# Fitting a minibinder to a DUF1659 protein

This site posed a mixed chemical problem: nonpolar side chains on a helix and a neighbouring strand lay beside lysines and exposed backbone groups. Covering such a surface removes water from greasy and polar atoms alike. The target was a DUF1659 domain-containing protein from Secundilactobacillus, and the binder an 80-residue, three-helix design. Every structure and every verdict on binding came from computation, not measurement.

Target: MNTTWNKTNLTLIMMDANDQKVRFSYSNIVEKPSDDQITKFAAVLEKLTNLTFLSAAIATTDNKTQVA

Starting binder: SEEDEEEDADEAFGPLLLEFILEKADKFIEYIEKNPEIREKYRRRIDKALKKGNQKEIQKILYQALKIIAKEILEEEEAG

In silico complex, binder last:
């Protein structure tokens, strides 16, 4: 059985001025973004918006391939 | 025309841009702070899209802003 990394998805949850959540989804990012990278990316988004960073979620997909 | 085909489908280019942003986030923050006209322009555009509830438009505006800023950072480094 061979395992290869397929993709990593990042989901950021931001809050607007009315305490409503806004989801930003980013597909096919780097395999293992660090907490510092995620925090700084969220800070970039905060500078371009009037949103506040609430949380992040990382989802990783691996492929499992049987060896012939 | 081509905008209709590739608005959200260009994920391969997204990983490269996002990797650049993740790696150079401090440069992006510095650029935005040095250019308040750009910051306010995109903040207003995003606020309008938020009031419409158009999530895809919000992400589209953000992606355009981040691409432009990335290009400006790269061009400034090459020109200097």
């Amino acid at each position: 059985m061979n395992t290869t990394w397929n993709k990593t998805n990042l989901t950021l949850i931001m809050m607007d001025a009315n305490d409503q959540k806004v989801r930003f989804s980013y597909s096919n990012i780097v395999e293992k973004p660090s907490d510092d990278q995620i925090t700084k990316f969220a800070a970039v988004l905060e500078k371009l918006t009037n949103l506040t960073f609430l949380s992040a979620a990382i989802a990783t997909t691996d492929n499992k391939t049987q060896v012939a | 025309s081509e905008e209709d085909e590739e608005e959200d489908a260009d994920e391969a280019f997204g990983p490269l841009l996002l990797e650049f942003i993740l790696e150079k986030a401090d440069k992006f923050i510095e650029y935005i702070e040095k250019n308040p006209e750009i910051r306010e322009k995109y903040r207003r555009r995003i606020d309008k899209a938020l009031k419409k509830g158009n999530q895809k438009e919000i992400q589209k505006i953000l992606y355009q802003a981040l691409k432009i800023i990335a290009k400006e950072i790269l061009e400034e480094e090459e020109a200097g």

The starting binder served as the first lead. Residues belong to the binder unless marked as the target's.

## Trial 1

The changes were p.Leu22Ala, p.Ile29Trp and p.Gln55Phe. On helix 1, Leu22 had touched target Val30, Gln37 and Phe41, and Ile29 target Val44 and Lys47. On helix 3, Gln55 had hydrogen-bonded to the target's Arg23 backbone.

The prediction placed this variant below the current lead. Ala22 kept only target Gln37, Trp29 kept only target Lys47, and Phe55 lost the hydrogen bond. Poorer coverage of the target helix probably contributed.

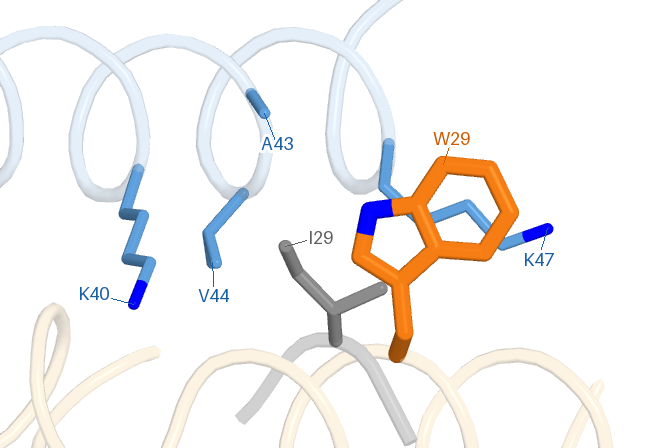
Change p.Ile29Trp near target Val44 and Lys47, with the old side chain gray, the new one orange and target residues blue. Dashes in these pictures mark polar contacts in a single prediction; only those that persist from model to model count as bonds in the text.

## Trial 2

Here p.Ala25Glu, p.Asp47Asn and p.Gln55Tyr were examined. Ala25 had rested against target Lys40, while Asp47 and Gln55 had hydrogen-bonded to target Asn50 and Arg23, respectively.

Predicted binding was diminished. Both hydrogen bonds disappeared, a plausible cost, and Glu25 formed no compensating salt bridge with target Lys40.

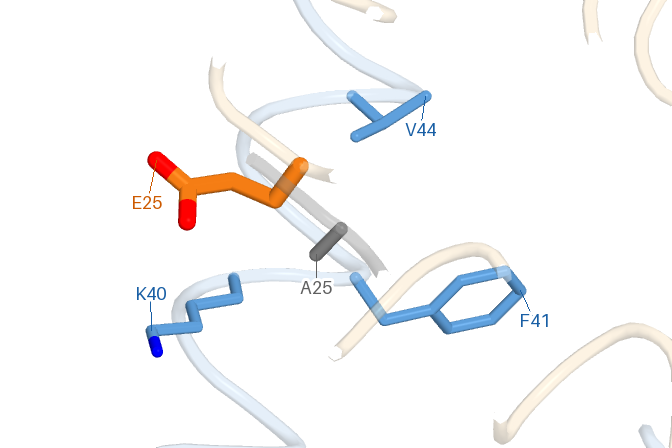
Change p.Ala25Glu near target Lys40, Phe41 and Val44.

## Trial 3

Helix 1 received p.Leu18Ile, p.Glu19Asn and p.Glu33Asp. Leu18 had touched target Tyr26, Ile29 and Phe41, Glu19 had touched target Val30, and Glu33 had paired with target Lys47.

In the model, the design appeared better at binding, and it became the current lead. Ile18 and Asp33 preserved the old interactions, while Asn19 added contact with target Ile29 and a hydrogen bond to the target's Val30 backbone. The short amide may have suited this loop, although its effect was not isolated.

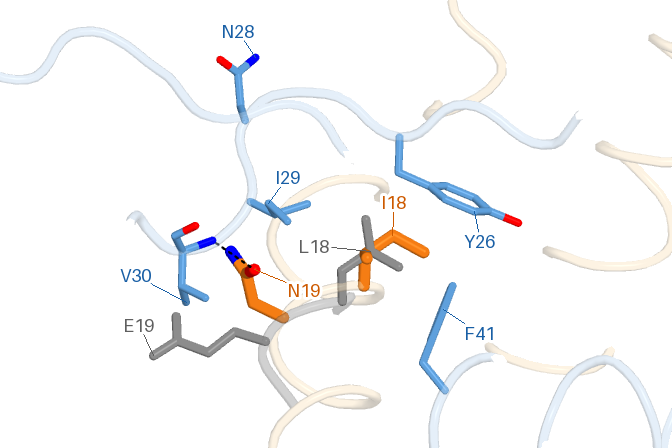
Changes p.Leu18Ile and p.Glu19Asn near target Tyr26, Ile29, Val30 and Phe41.

## Trial 4

Next came p.Pro15Asp, p.Ile21Arg and p.Asp33Arg. Pro15 had touched target Asn28, Ile21 target Phe41 and Val44, and Asp33 target Lys47.

The model suggested that recognition was severely hindered. Asp15 kept its contact, but Arg21 lost target Val44 and Arg33 lost the salt bridge. Positive charge probably suited neither the nonpolar patch nor the lysine.

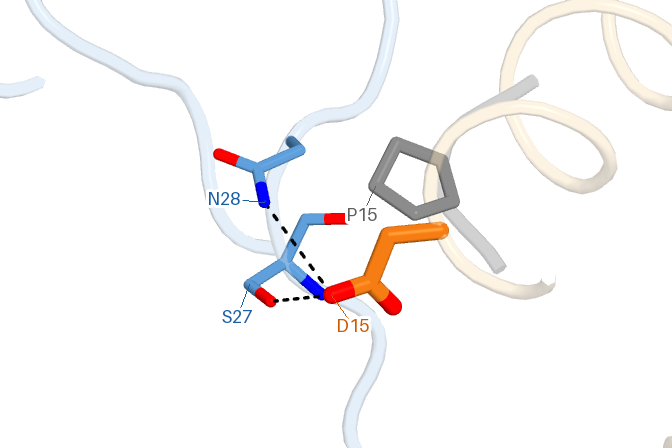
Change p.Pro15Asp near target Ser27 and Asn28.

## Trial 5

This trial combined p.Asp10Glu, p.Ala25Phe and p.Ile58Leu. Asp10 had grazed target Ser27, Ala25 had touched target Lys40, and Ile58 target Phe24.

With these changes, engagement was expected to be impaired. Phe25 additionally reached target Ala43 and Val44, but neighbouring Asp26 lost its salt bridge to target Lys40. The ring may have crowded that charge pair.

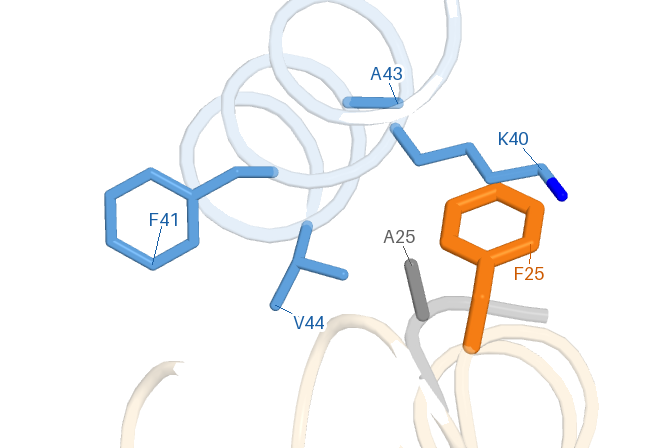
Change p.Ala25Phe near target Lys40, Ala43 and Val44.

## Trial 6

The changes were p.Asn19Lys, p.Arg39Asn, p.Tyr42Glu and p.Arg43Tyr. Asn19 had bonded to target Val30. On helix 2, Arg39 had touched target Lys47, Tyr42 had grazed target Leu48, and Arg43 had hydrogen-bonded to target Asn50 and the backbone of target Glu46, Lys47 and Thr49.

The model indicated a weaker interface. The hydrogen bonds from positions 19 and 43 vanished. Tyrosine presumably could not replace arginine, whose guanidinium group can donate to several carbonyls at once.

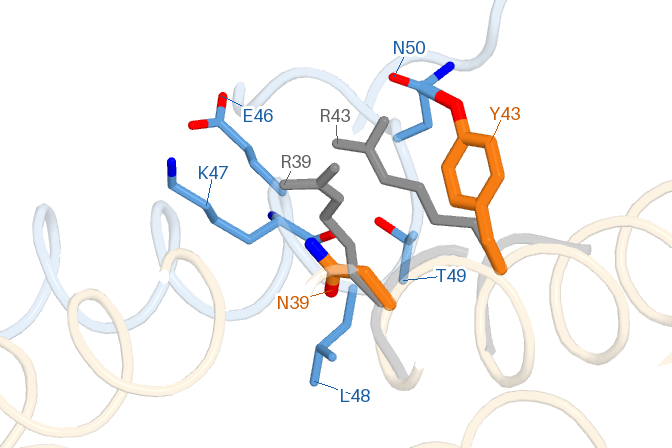
Changes p.Arg43Tyr and p.Arg39Asn near target Glu46 through Asn50.

## Trial 7

This variant carried p.Ile21Leu, p.Ile58Leu and p.Leu62Arg. Ile21 had touched target Phe41 and Val44, Ile58 target Phe24, and Leu62 target Phe24, Leu45 and Leu48.

The prediction ranked it below the current lead. Both new leucines kept their partners, but Arg62 lost target Leu48 and Arg43 lost its bonds to the target backbone. A charge among nonpolar residues was the likely difficulty.

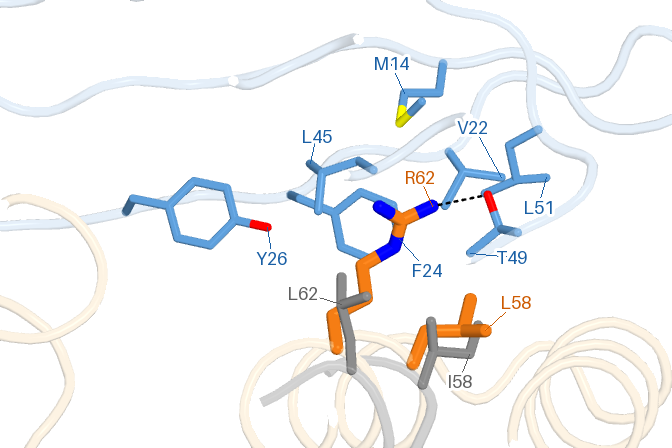
Changes p.Leu62Arg and p.Ile58Leu near target Phe24 and Leu45.

## Trial 8

Here p.Leu50Asp, p.Gln59Tyr and p.Leu62Tyr were examined. Leu50 had lain against target Val22 and Leu51, while Gln59 and Leu62 had shared target Phe24.

Computed binding was diminished. Tyr62 hydrogen-bonded to target Tyr26 but lost target Leu48, and Tyr59 made only glancing contact. Asp50 exchanged nonpolar partners for target Asp16, which probably repelled it.

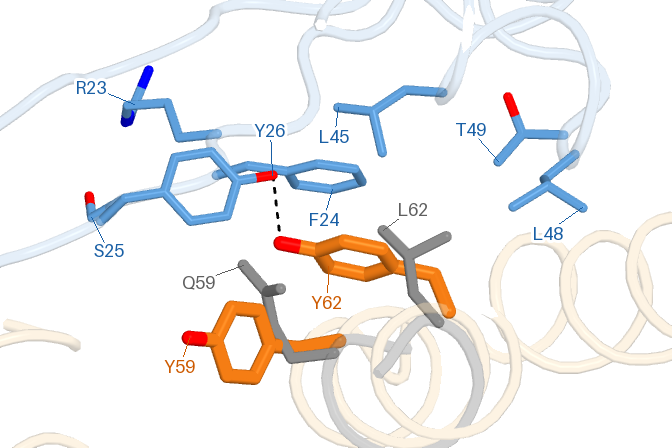
Changes p.Leu62Tyr and p.Gln59Tyr near target Phe24, Tyr26 and Leu45.

## Trial 9

Next came p.Pro15Ser, p.Ile21Thr, p.Ile38Phe and p.Lys60Arg. Pro15 had touched target Asn28, and Ile21 target Phe41 and Val44. Ile38 and Lys60 had lacked lasting contacts.

In the model, these changes left the design better at binding, and all were carried forward. Ser15 kept target Asn28, Thr21 kept only target Phe41, and Phe38 brushed target Leu48. Asn19 gained a hydrogen bond to the target's Asn28 backbone, which may have helped, but helix 3 lost some packing, so the contacts gave no clear explanation.

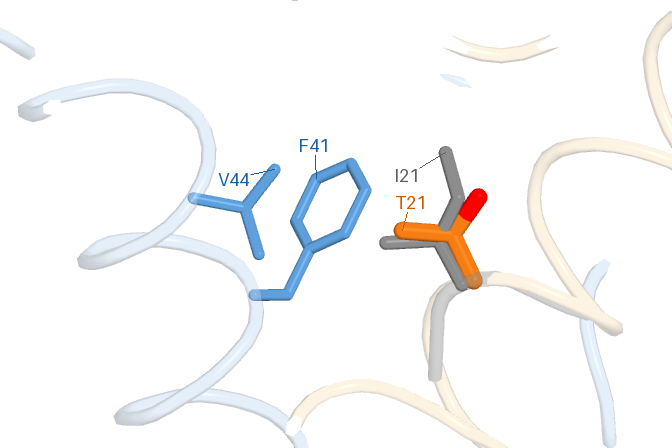
Change p.Ile21Thr near target Phe41 and Val44.

## Trial 10

This trial combined p.Leu22Trp, p.Phe38Leu and p.Arg39Lys. Leu22 had touched target Ile29, Gln37 and Phe41, Phe38 had brushed target Leu48, and Arg39 had touched target Lys47.

The model suggested greatly hindered recognition. Trp22 reached target Leu10, Pro33 and Ile38 but lost target Ile29, while Lys39 sat near the like charge of target Lys47. Despite its wider reach, the indole may have been too bulky.

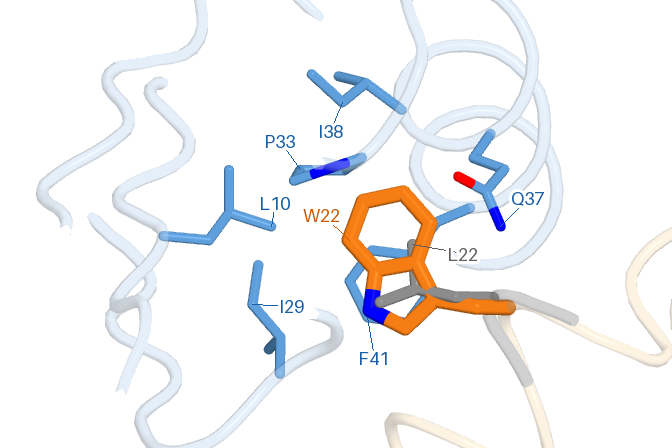
Change p.Leu22Trp near target Ile29, Pro33, Gln37 and Phe41.

## Trial 11

The changes were p.Ala25Gln, p.Phe28Met, p.Arg43Trp and p.Ala65Pro. Ala25 had touched target Lys40, and Phe28 target Val44. Arg43 had bonded to the end of the target helix, and Ala65 had grazed target Leu48.

With this set, engagement was expected to be badly impaired. Trp43 made no hydrogen bonds to the target, and Met28 scarcely reached target Val44. Both losses probably mattered, and proline may also have strained helix 3.

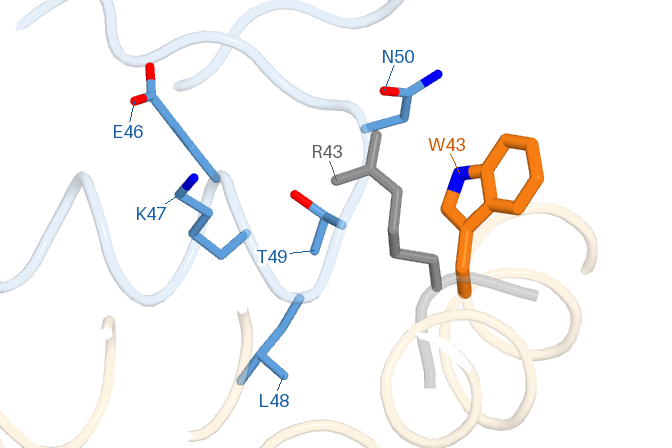
Change p.Arg43Trp near target Glu46 through Asn50.

## Trial 12

This variant carried p.Ile18Phe, p.Gln55Lys and p.Gln59Trp. Ile18 had touched target Tyr26 and Phe41, while Gln55 and Gln59 had hydrogen-bonded to target Arg23 and Tyr26, respectively.

The model indicated a much weaker interface. Phe18 kept the same partners and Trp59 lay against target Tyr26, but both hydrogen bonds were gone. Larger rings apparently did not compensate.

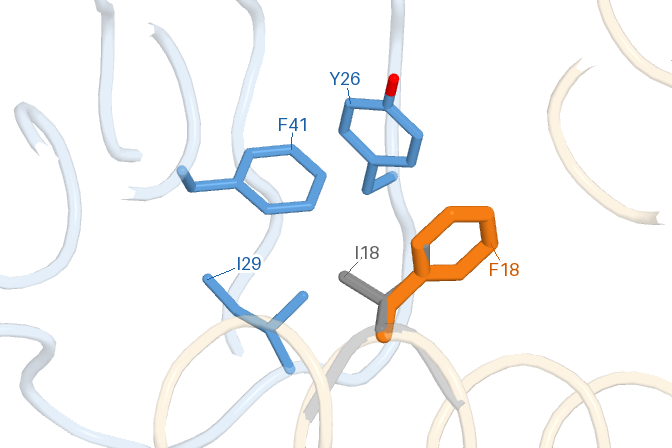
Change p.Ile18Phe near target Tyr26, Ile29 and Phe41.

## Trial 13

Next came p.Arg39Lys, p.Gln59Leu and p.Leu62Ile. Arg39 had touched target Lys47, Gln59 target Tyr26, and Leu62 target Phe24, Leu45 and Leu48.

The prediction placed the variant below the current lead. Leu59 offered packing without the hydrogen bond, and Ile62 reached only target Phe24. Branching closer to the backbone may have kept isoleucine from spanning the target's strand and helix.

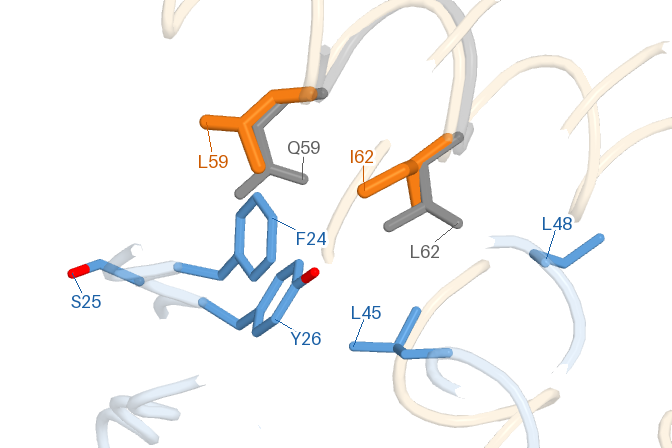
Changes p.Leu62Ile and p.Gln59Leu near target Phe24, Tyr26, Leu45 and Leu48.

## Trial 14

Here p.Arg39Lys, p.Glu78Ala and p.Gly80Gln were examined. Arg39 had touched target Lys47, whereas Glu78 and Gly80, at the C-terminal end, had no stable target partners.

Predicted binding was enhanced, making this the current lead. Lys39 only grazed target Lys47, and Ala78 and Gln80 gained no partners, so the contacts did not explain the improvement. It did suggest that Lys39 alone had not caused the declines in trials 10 and 13.

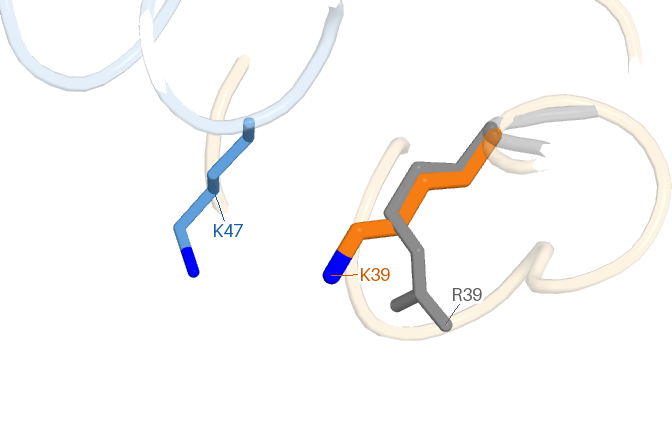
Change p.Arg39Lys near target Lys47.

## Trial 15

This trial combined p.Ile18Val, p.Asn19Arg, p.Thr21Arg and p.Arg43His. Ile18 and Thr21 had shared target Phe41, while Asn19 and Arg43 had bonded to the target backbone.

In the model, the design appeared far worse at binding. His43 retained most of arginine's hydrogen bonds, but positions 18, 19 and 21 nearly lost touch with the target. Loosening of helix 1 was therefore the likelier cause.

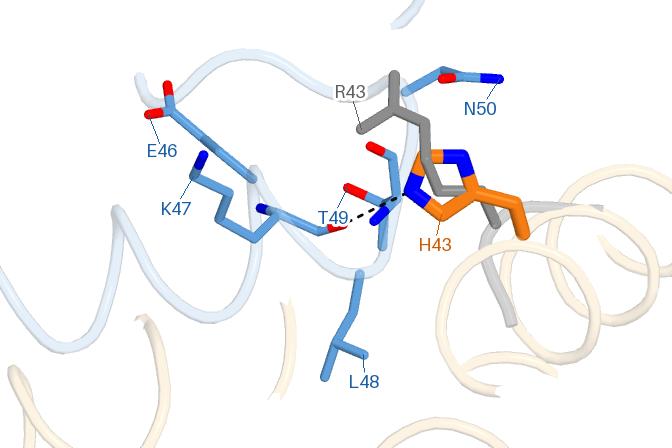
Change p.Arg43His near target Glu46 through Asn50.

## Trial 16

The changes were p.Asn19Phe, p.Leu50Asp and p.Leu62Met. Asn19 had bonded to target Asn28 and Val30, Leu50 had touched target Val22 and Leu51, and Leu62 target Phe24, Leu45 and Leu48.

The model suggested sharply hindered recognition. Met62 kept its partners, but Phe19 lost the hydrogen bonds, Arg43 lost some of its own, and Asp50 again approached target Asp16. Lost bonds and repulsion plausibly acted together.

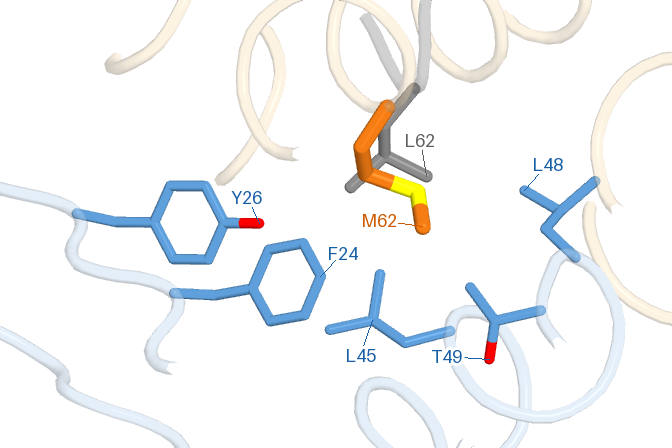
Change p.Leu62Met near target Phe24, Leu45 and Leu48.

## Trial 17

This variant carried p.Asn19Leu, p.Leu22Thr and p.Tyr63Val. Asn19 had bonded to the target loop, Leu22 had touched target Ile29, Gln37 and Phe41, and Tyr63 target Tyr26.

With these changes, engagement was expected to be greatly impaired. The binder shifted: Thr22 hydrogen-bonded to target Asp36, Leu19 and Val63 had no lasting contacts, and Ile18 and Thr21 left target Phe41. Removing several anchors together probably allowed the slip.

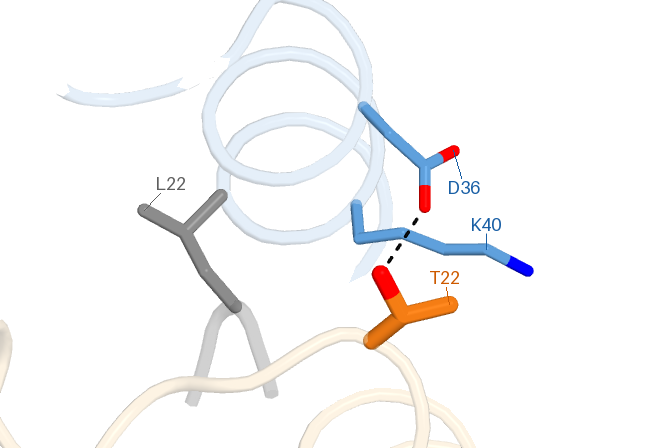
Change p.Leu22Thr near target Asp36 and Lys40, with the old binder overlaid on the new pose.

## What the target wants from a binder

The best design came from trial 14 and also carried the changes of trials 3 and 9. It was predicted to bind far better than the start, with a confidently modelled interface.

Final binder: SEEDEEEDADEAFGSLLINFTLEKADKFIEYIDKNPEFKEKYRRRIDKALKKGNQKEIQRILYQALKIIAKEILEEEAAQ

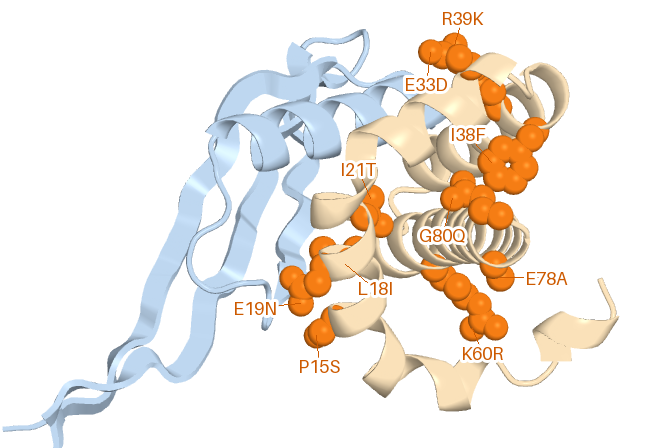
The final complex, with the target pale blue, the binder pale orange and side chains that differ from the start as orange spheres.

Because changes always came in groups, preferences at single positions remained inferences. The predictions favored medium-sized aliphatic side chains at the core: Ile18 and Leu22 against target Phe41, Ile29 against target Val44, Leu50 against target Val22 and Leu51, and Leu62 across target Phe24, Leu45 and Leu48. Compact Thr21 and Ala25 fitted alongside them.

Around that core, they favored Asn19 and Arg43 for hydrogen bonds to the target backbone, Gln59 for target Tyr26, and acidic Asp26 and Asp33 for target Lys40 and Lys47. They disfavored designs with arginine at 21, 33 or 62, aspartate at 50, a shortened side chain at 22, or aromatic rings replacing these anchors, even when a ring touched more of the target.